The target was a DUF3343 domain-containing protein from Eubacteriales, or possibly one domain of it. The site spanned a helix, a neighboring strand and nearby loops, offering a nanobody both hydrophobic side chains and exposed backbone.

Target sequence: MEKFMFIAFRSREHTVKFFEEMRSRGIVGTVINTPREAEAGCGLSVRFSPRQKNAVLSILERHGFSSFIGVFEATATDGKRFVRPA

Starting nanobody: EVKLVESGGGLVQPGGSLRLSCAASGSLIQFLRMGWYRQTPGKQRDLVADISILGSTNYGDSVKGRFTISRDNTKNTVYLQMNSLKPEDTAVYYCYGRQGNSQRYWGQGTQVTVSS

Structure prediction before any mutation:
Amino acid sequence: MEKFMFIAFRSREHTVKFFEEMRSRGIVGTVINTPREAEAGCGLSVRFSPRQKNAVLSILERHGFSSFIGVFEATATDGKRFVRPA
Amino acid sequence: EVKLVESGGGLVQPGGSLRLSCAASGSLIQFLRMGWYRQTPGKQRDLVADISILGSTNYGDSVKGRFTISRDNTKNTVYLQMNSLKPEDTAVYYCYGRQGNSQRYWGQGTQVTVSS
């Protein structure tokens, strides 16, 4: 079983900017293609560990990214992946 | 298209309680802030309570200590527990959601009436 979180934006530019802000604060993350299961359209998201959820959300509240879609949790079990709002 | 659907309004006696719910449907979009405003005829909408995606709350002065707001991010739902209701709480209560800096969403409103 594998579990991770990701934050999705409509704008690729906003995803990159968010990733850079995370890096500047020492928050580990990876830019990924937005999982289809989120039904958030084509785009980029930033993947991160669930333990960093509050730090990631704090960036979001402070800076107010206008293309923000949502924060999700992905769980992979037996070759299937489930995505839920978190 | 995101829709906000309110429930829980009604008629109650002074001192009573009601619980309002508001669920976001139609997409997985989440709101940075969700909450409730209320409006009496001829007046502006006033903040009742709102809550951030991190759980930080604001309350209008007239409802502090009597109303409690909460949210469940996994269900995109916000709740308002209203205790010790007074006649001056009578109003149409509107669910509200804010996504980012530019898009604001409003429910259609639910009537709360506090009368003996």

Numbering ran sequentially along each chain, not by an antibody scheme. All structures and binding effects here were computed, and none was measured.

The first variant changed the binder's leucine 28 to valine in CDR1, where leucine had packed against the target's Ala38, Phe72 and Pro85. Predicted affinity rose, and this became the running best. Valine only grazed the target's Ile69, so the contacts did not explain the gain.

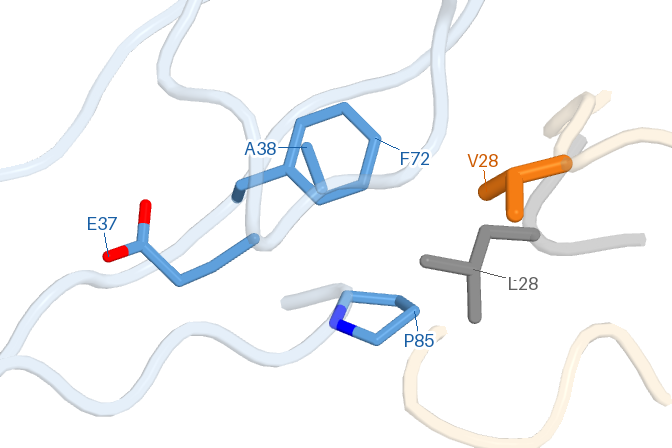
Leucine 28 to valine near the target's Ala38, Phe72 and Pro85, with the old side chain gray, the new one orange and target residues blue. In every panel, a dashed line is a polar contact in that particular model; a bond that most other predictions lack is treated as absent in the text.

In CDR3, glycine 100 to leucine was paired with asparagine 101 to glycine. Gly100 had brushed the target's Gly64, while Asn101 had no steady partner in the running best. The calculation disfavored the pair. No reliable pose emerged, perhaps because moving the flexible glycine reshaped the loop.

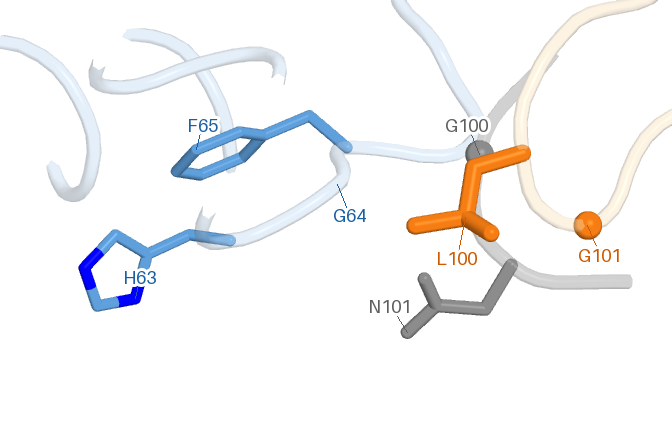
Glycine 100 to leucine and asparagine 101 to glycine, beside the target's His63, Gly64 and Phe65.

Next came leucine 32 to phenylalanine, at a CDR1 position resting on the target's Leu60, Gly64 and Phe68. This variant was far inferior by the score. It could not be placed with confidence, suggesting that a rigid ring suited this hydrophobic patch less than leucine did.

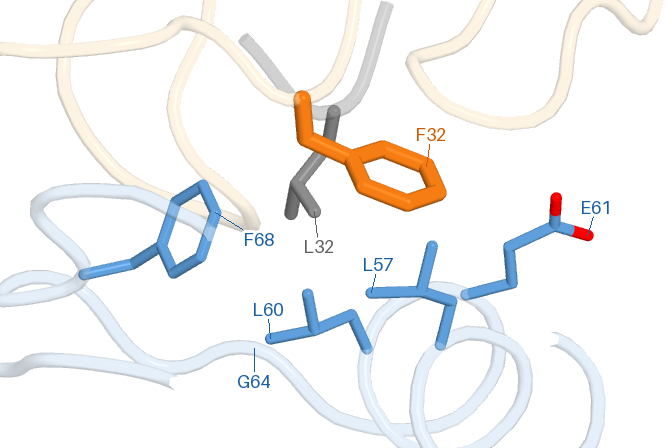
Leucine 32 to phenylalanine, with the target's Leu60, Gly64 and Phe68.

Glutamine 30 to tyrosine altered a CDR1 residue that lay against the target's Phe68 and Gly70. It also hydrogen-bonded main chain to main chain with the target's Ile69, and through its side chain to the backbone of Val71. Predicted affinity fell sharply. The pose became uncertain, plausibly because tyrosine could not reproduce the amide's bond to the strand.

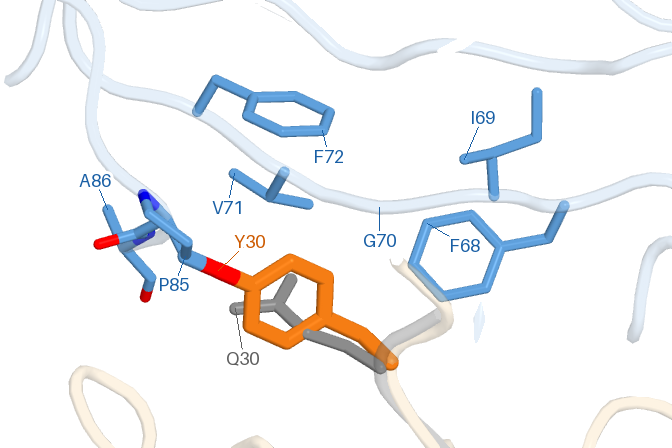
Glutamine 30 to tyrosine, along the target's Phe68, Ile69, Gly70 and Val71.

Glutamine 30 to tyrosine was then combined with leucine 54 to histidine. Gln30 had held the strand, and Leu54 in CDR2 had packed on the target's helix at Asn54, Leu57 and Ser58. By the model, this variant was much less likely to bind. It had no dependable pose, but tyrosine alone had done the same, leaving histidine's effect unknown.

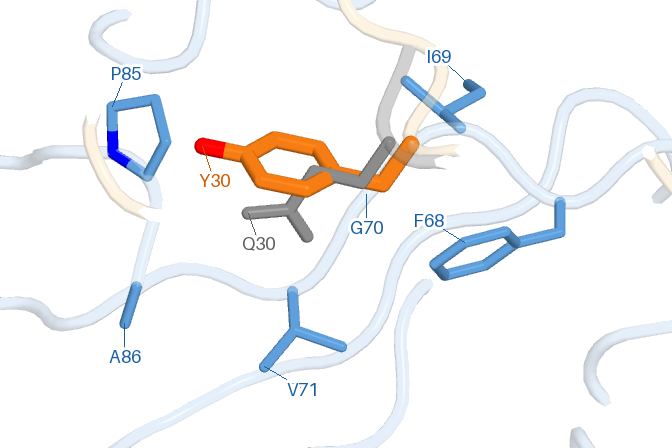
Glutamine 30 to tyrosine, with the variant laid onto the earlier design's pose by the target's Ile69, Gly70 and Val71.

Another variant joined isoleucine 29 to threonine with leucine 32 to phenylalanine. Ile29 had skimmed the target's Ile69, and Leu32 had covered Leu60, Gly64 and Phe68. Predicted affinity was lower. Thr29 lightly met the target's Arg10 and Ile69, while Phe32 packed on Leu60 and Glu61. Both position 32 and the binder's Ile53 lost the target's Phe68, which may account for the decline. The penalty was milder than with phenylalanine alone.

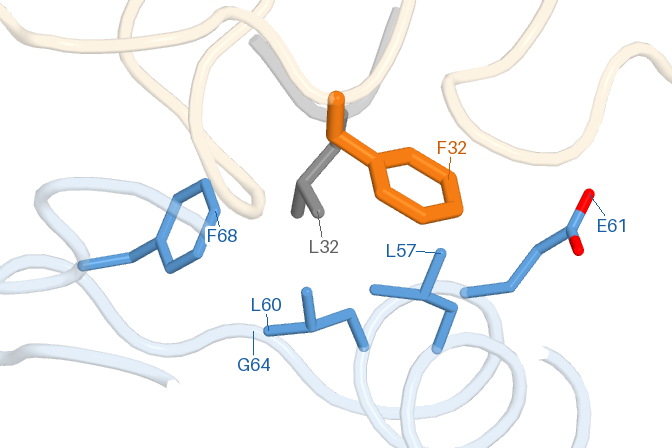
Leucine 32 to phenylalanine, near the target's Leu60, Glu61 and Phe68.

Serine 56 to asparagine modified a CDR2 residue with no consistent target contact. Predicted affinity was essentially unchanged, and serine stayed. Asparagine just reached the target's Glu61, apparently too lightly to matter.

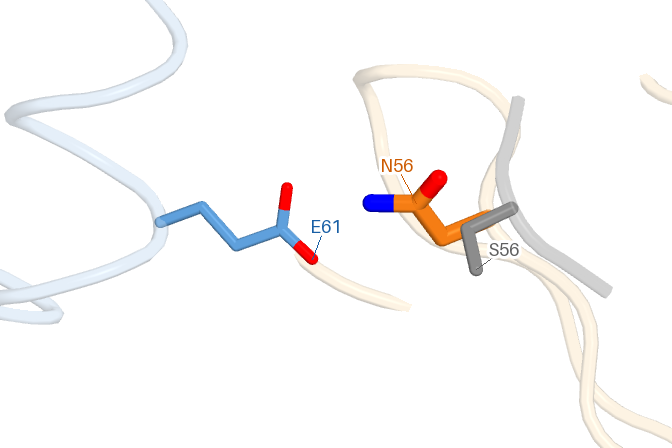
Serine 56 to asparagine, beside the target's Glu61.

Glutamine 30 to leucine replaced the residue bonded to the target's Ile69 and Val71. The calculation strongly disfavored it. No convincing pose remained. Leucine is near glutamine in size but has no polar tip, which pointed to hydrogen bonding as the likely need.

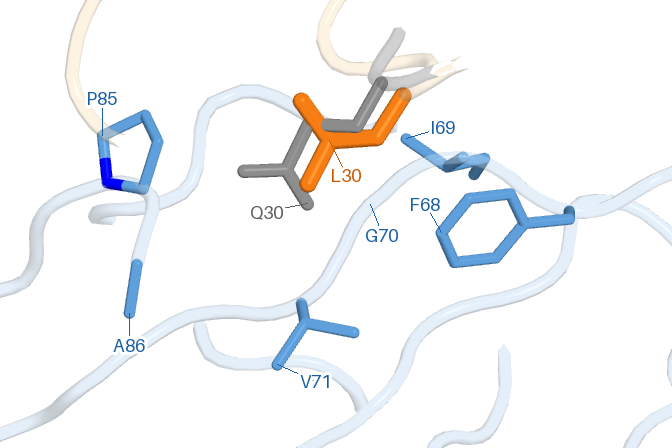
Glutamine 30 to leucine, laid onto the earlier design's pose by the target's Ile69, Gly70 and Val71.

Glutamine 103 to asparagine shortened a CDR3 side chain that had grazed the target's Ser66. The variant was about level by the score and was not kept. Asn103 brushed the target's Arg10 and Ser66, and the binder's Val28 gained packing on Ala40. Position 103 seemed peripheral enough to accept either amide.

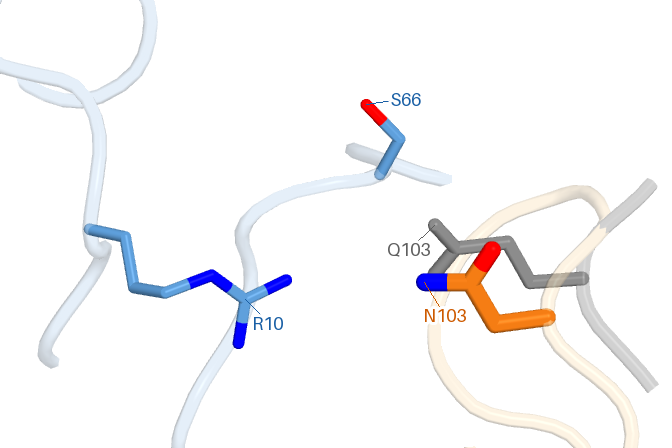
Glutamine 103 to asparagine, with the target's Arg10 and Ser66.

Glutamine 30 to alanine trimmed away the side chain that reached the backbone of the target's Val71. Predicted affinity fell steeply. The pose was again unresolved. Since small, medium and large replacements had all fared alike, losing the amide was a better explanation than crowding.

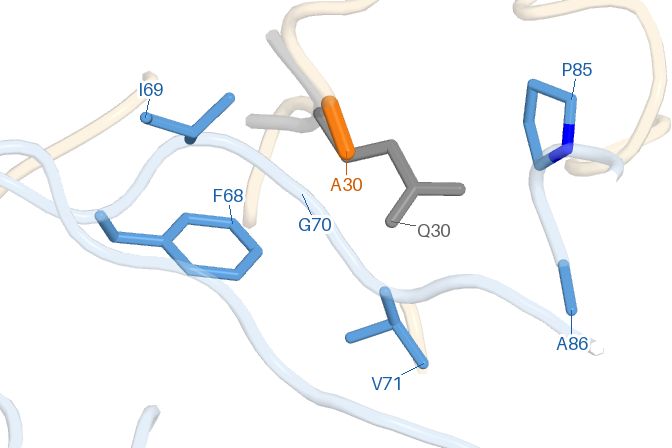
Glutamine 30 to alanine, near the target's Ile69, Gly70 and Val71.

In CDR2, isoleucine 53 to lysine changed a residue packed against the target's Leu57 and Phe68. Predicted affinity was much higher, making this the running best. Lysine kept those partners, added the target's Val71 and hydrogen-bonded to the backbone of Ala86. Elsewhere, the binder's Val28 gained packing on Glu39 and Ala40, while Leu32 lost Phe68. Lysine's long carbon chain probably served the hydrophobic surface while delivering its amine to the target chain's end.

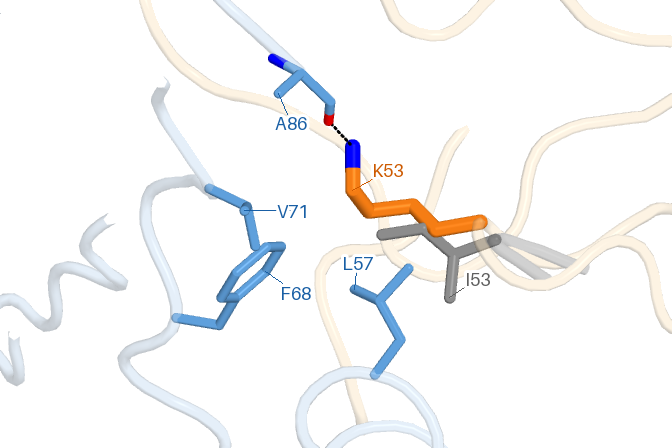
Isoleucine 53 to lysine, among the target's Leu57, Phe68, Val71 and Ala86.

Valine 28 to lysine came together with serine 102 to threonine. Val28 had sat against the target's Glu39 and Ala40, and Ser102 had lightly touched Ser66. This variant was far inferior by the score. It yielded no trustworthy pose, despite the acidic partner near position 28. Either added bulk or charge could have interfered, and the substitutions could not be judged separately.

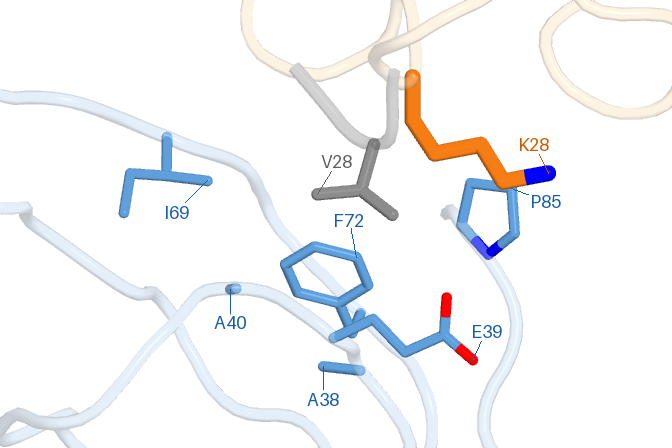
Valine 28 to lysine, laid onto the earlier design's pose by the target's Glu39, Ala40 and Phe72.

Serine 56 to asparagine was tried again, now that serine hydrogen-bonded to the target's Glu61. The calculation had no real preference, so serine remained. Asparagine preserved the bond and added packing on Glu61, suggesting that either small donor would do.

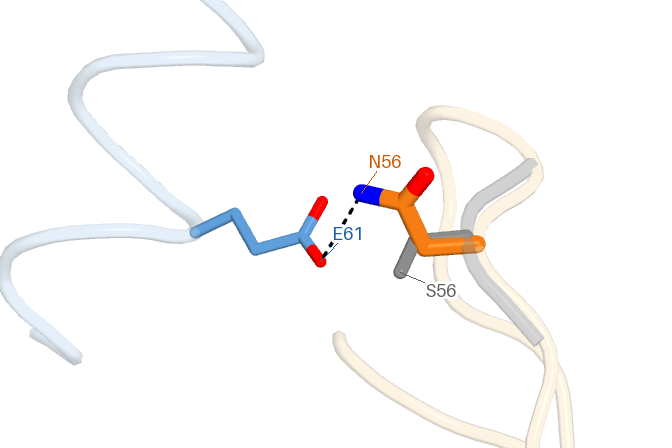
Serine 56 to asparagine, next to the target's Glu61.

Isoleucine 29 to valine and serine 102 to glycine shrank residues that had only skimmed the target's Ile69 and Ser66, respectively. The pair was favored by the calculation, and both entered the running best. Val29 brushed the target's Phe68 and Ile69, while Gly102 had no steady contact. The binder's Leu32 regained Phe68, and Asn101 formed a main-chain hydrogen bond with Ser66. Lost were the binder's Arg33 salt bridge to Glu61 and its Gln99 bond to the Phe68 backbone. The loops may have settled more comfortably, though neither substitution could be credited alone.

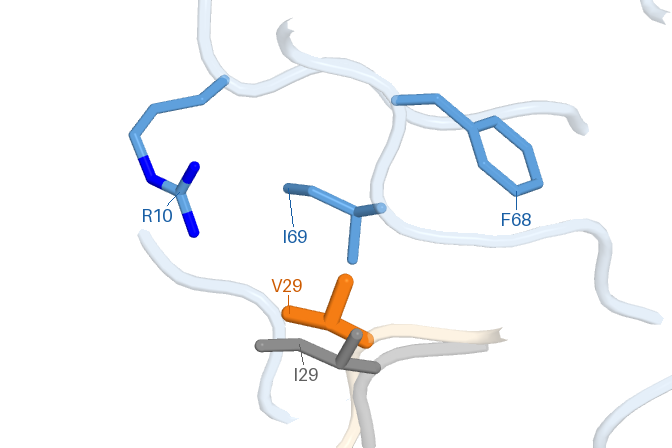
Isoleucine 29 to valine, near the target's Arg10, Phe68 and Ile69.

Leucine 54 to tyrosine enlarged the residue lying on the target's Asn54, Leu57 and Ser58. The model made binding far less likely. No clear pose was found, perhaps because the ring was too large to sit against the helix.

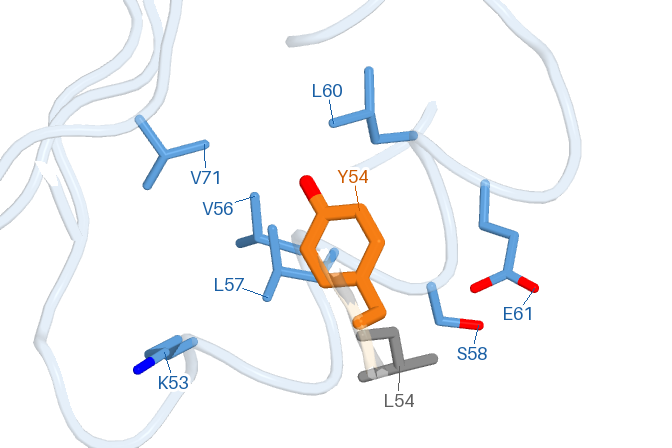
Leucine 54 to tyrosine, laid onto the earlier design's pose by the target's Leu57, Ser58 and Glu61.

Arginine 98 to lysine exchanged basic residues at a CDR3 position without steady target contact. Predicted affinity rose, and the substitution joined the running best. Lysine had no steady partner either, so any benefit was presumably indirect.

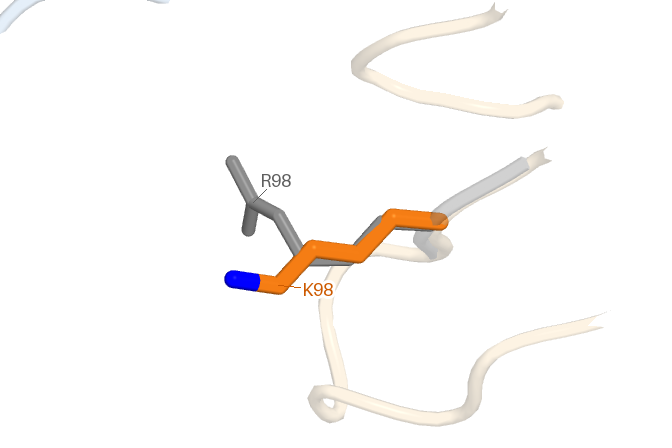
Arginine 98 to lysine, with no target residue close enough to be drawn.

Lysine 53 to valine shortened the side chain that spanned the target's Leu57, Phe68 and Val71 and bonded to Ala86. Predicted affinity was much lower. Valine made only glancing contact with the target's Leu57, Leu60 and Ala86. The binder's Val28 also lost Ala40, and Ser56 lost its bond to Glu61. Like isoleucine, valine evidently lacked the reach and the donor.

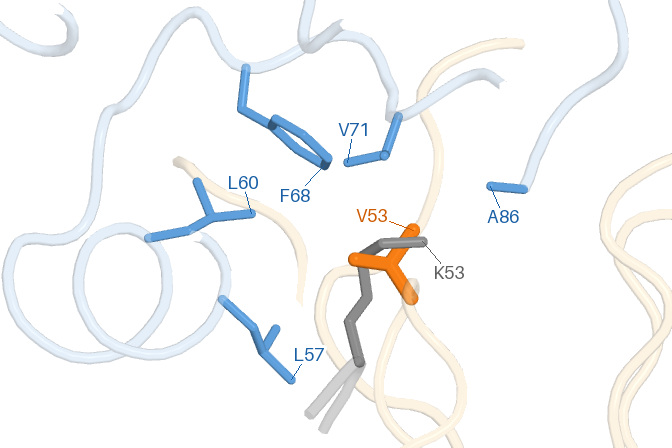
Lysine 53 to valine, with the target's Leu57, Leu60, Phe68, Val71 and Ala86.

Glutamine 30 to glutamate was combined with lysine 53 to tyrosine, replacing the side chains bonded to the target's backbone at Val71 and Ala86. The calculation heavily disfavored this variant. Its pose was undetermined. Charged glutamate cannot donate a hydrogen bond as glutamine does, and tyrosine lacks lysine's flexible amine, so either or both could have been responsible.

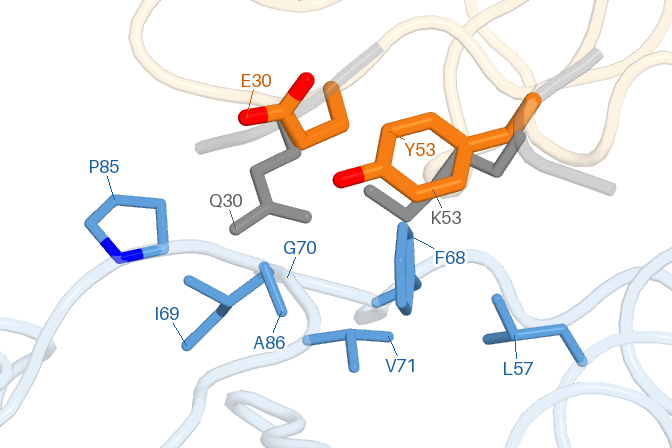
Glutamine 30 to glutamate and lysine 53 to tyrosine, near the target's Leu57, Ile69, Val71 and Ala86.

The best design overall carried Val28, Val29, Lys53, Lys98 and Gly102. Its interface was confidently modelled, and its predicted affinity was far higher than at the start.

Final nanobody: EVKLVESGGGLVQPGGSLRLSCAASGSVVQFLRMGWYRQTPGKQRDLVADISKLGSTNYGDSVKGRFTISRDNTKNTVYLQMNSLKPEDTAVYYCYGKQGNGQRYWGQGTQVTVSS

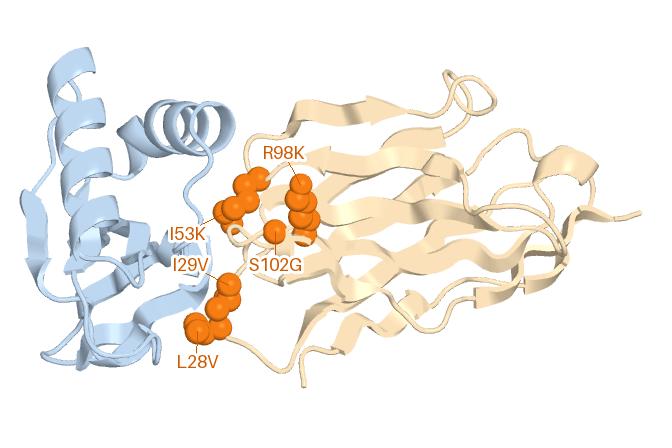
The final complex, with the target pale blue, the binder pale orange and side chains that differ from the start as orange spheres.

Against this target, the predictions favored a binder that hydrogen-bonded to exposed backbone: Gln30 to the target's Ile69 and Val71, and a long, amine-tipped Lys53 crossing Leu57, Phe68 and Val71 to reach Ala86. They preferred leucine at binder position 32, on the target's Leu60 and Phe68, and at position 54, on the helix. Small donors at binder positions 52 and 56 met the target's Glu61, and the main chain of Asn101 met Ser66. Compact Val28 and lysine at 98 were favored, as were Val29 and Gly102 together. By the model, the things to avoid were replacing Gln30, using a short hydrophobic residue at 53, and putting aromatic rings at 32 or 54.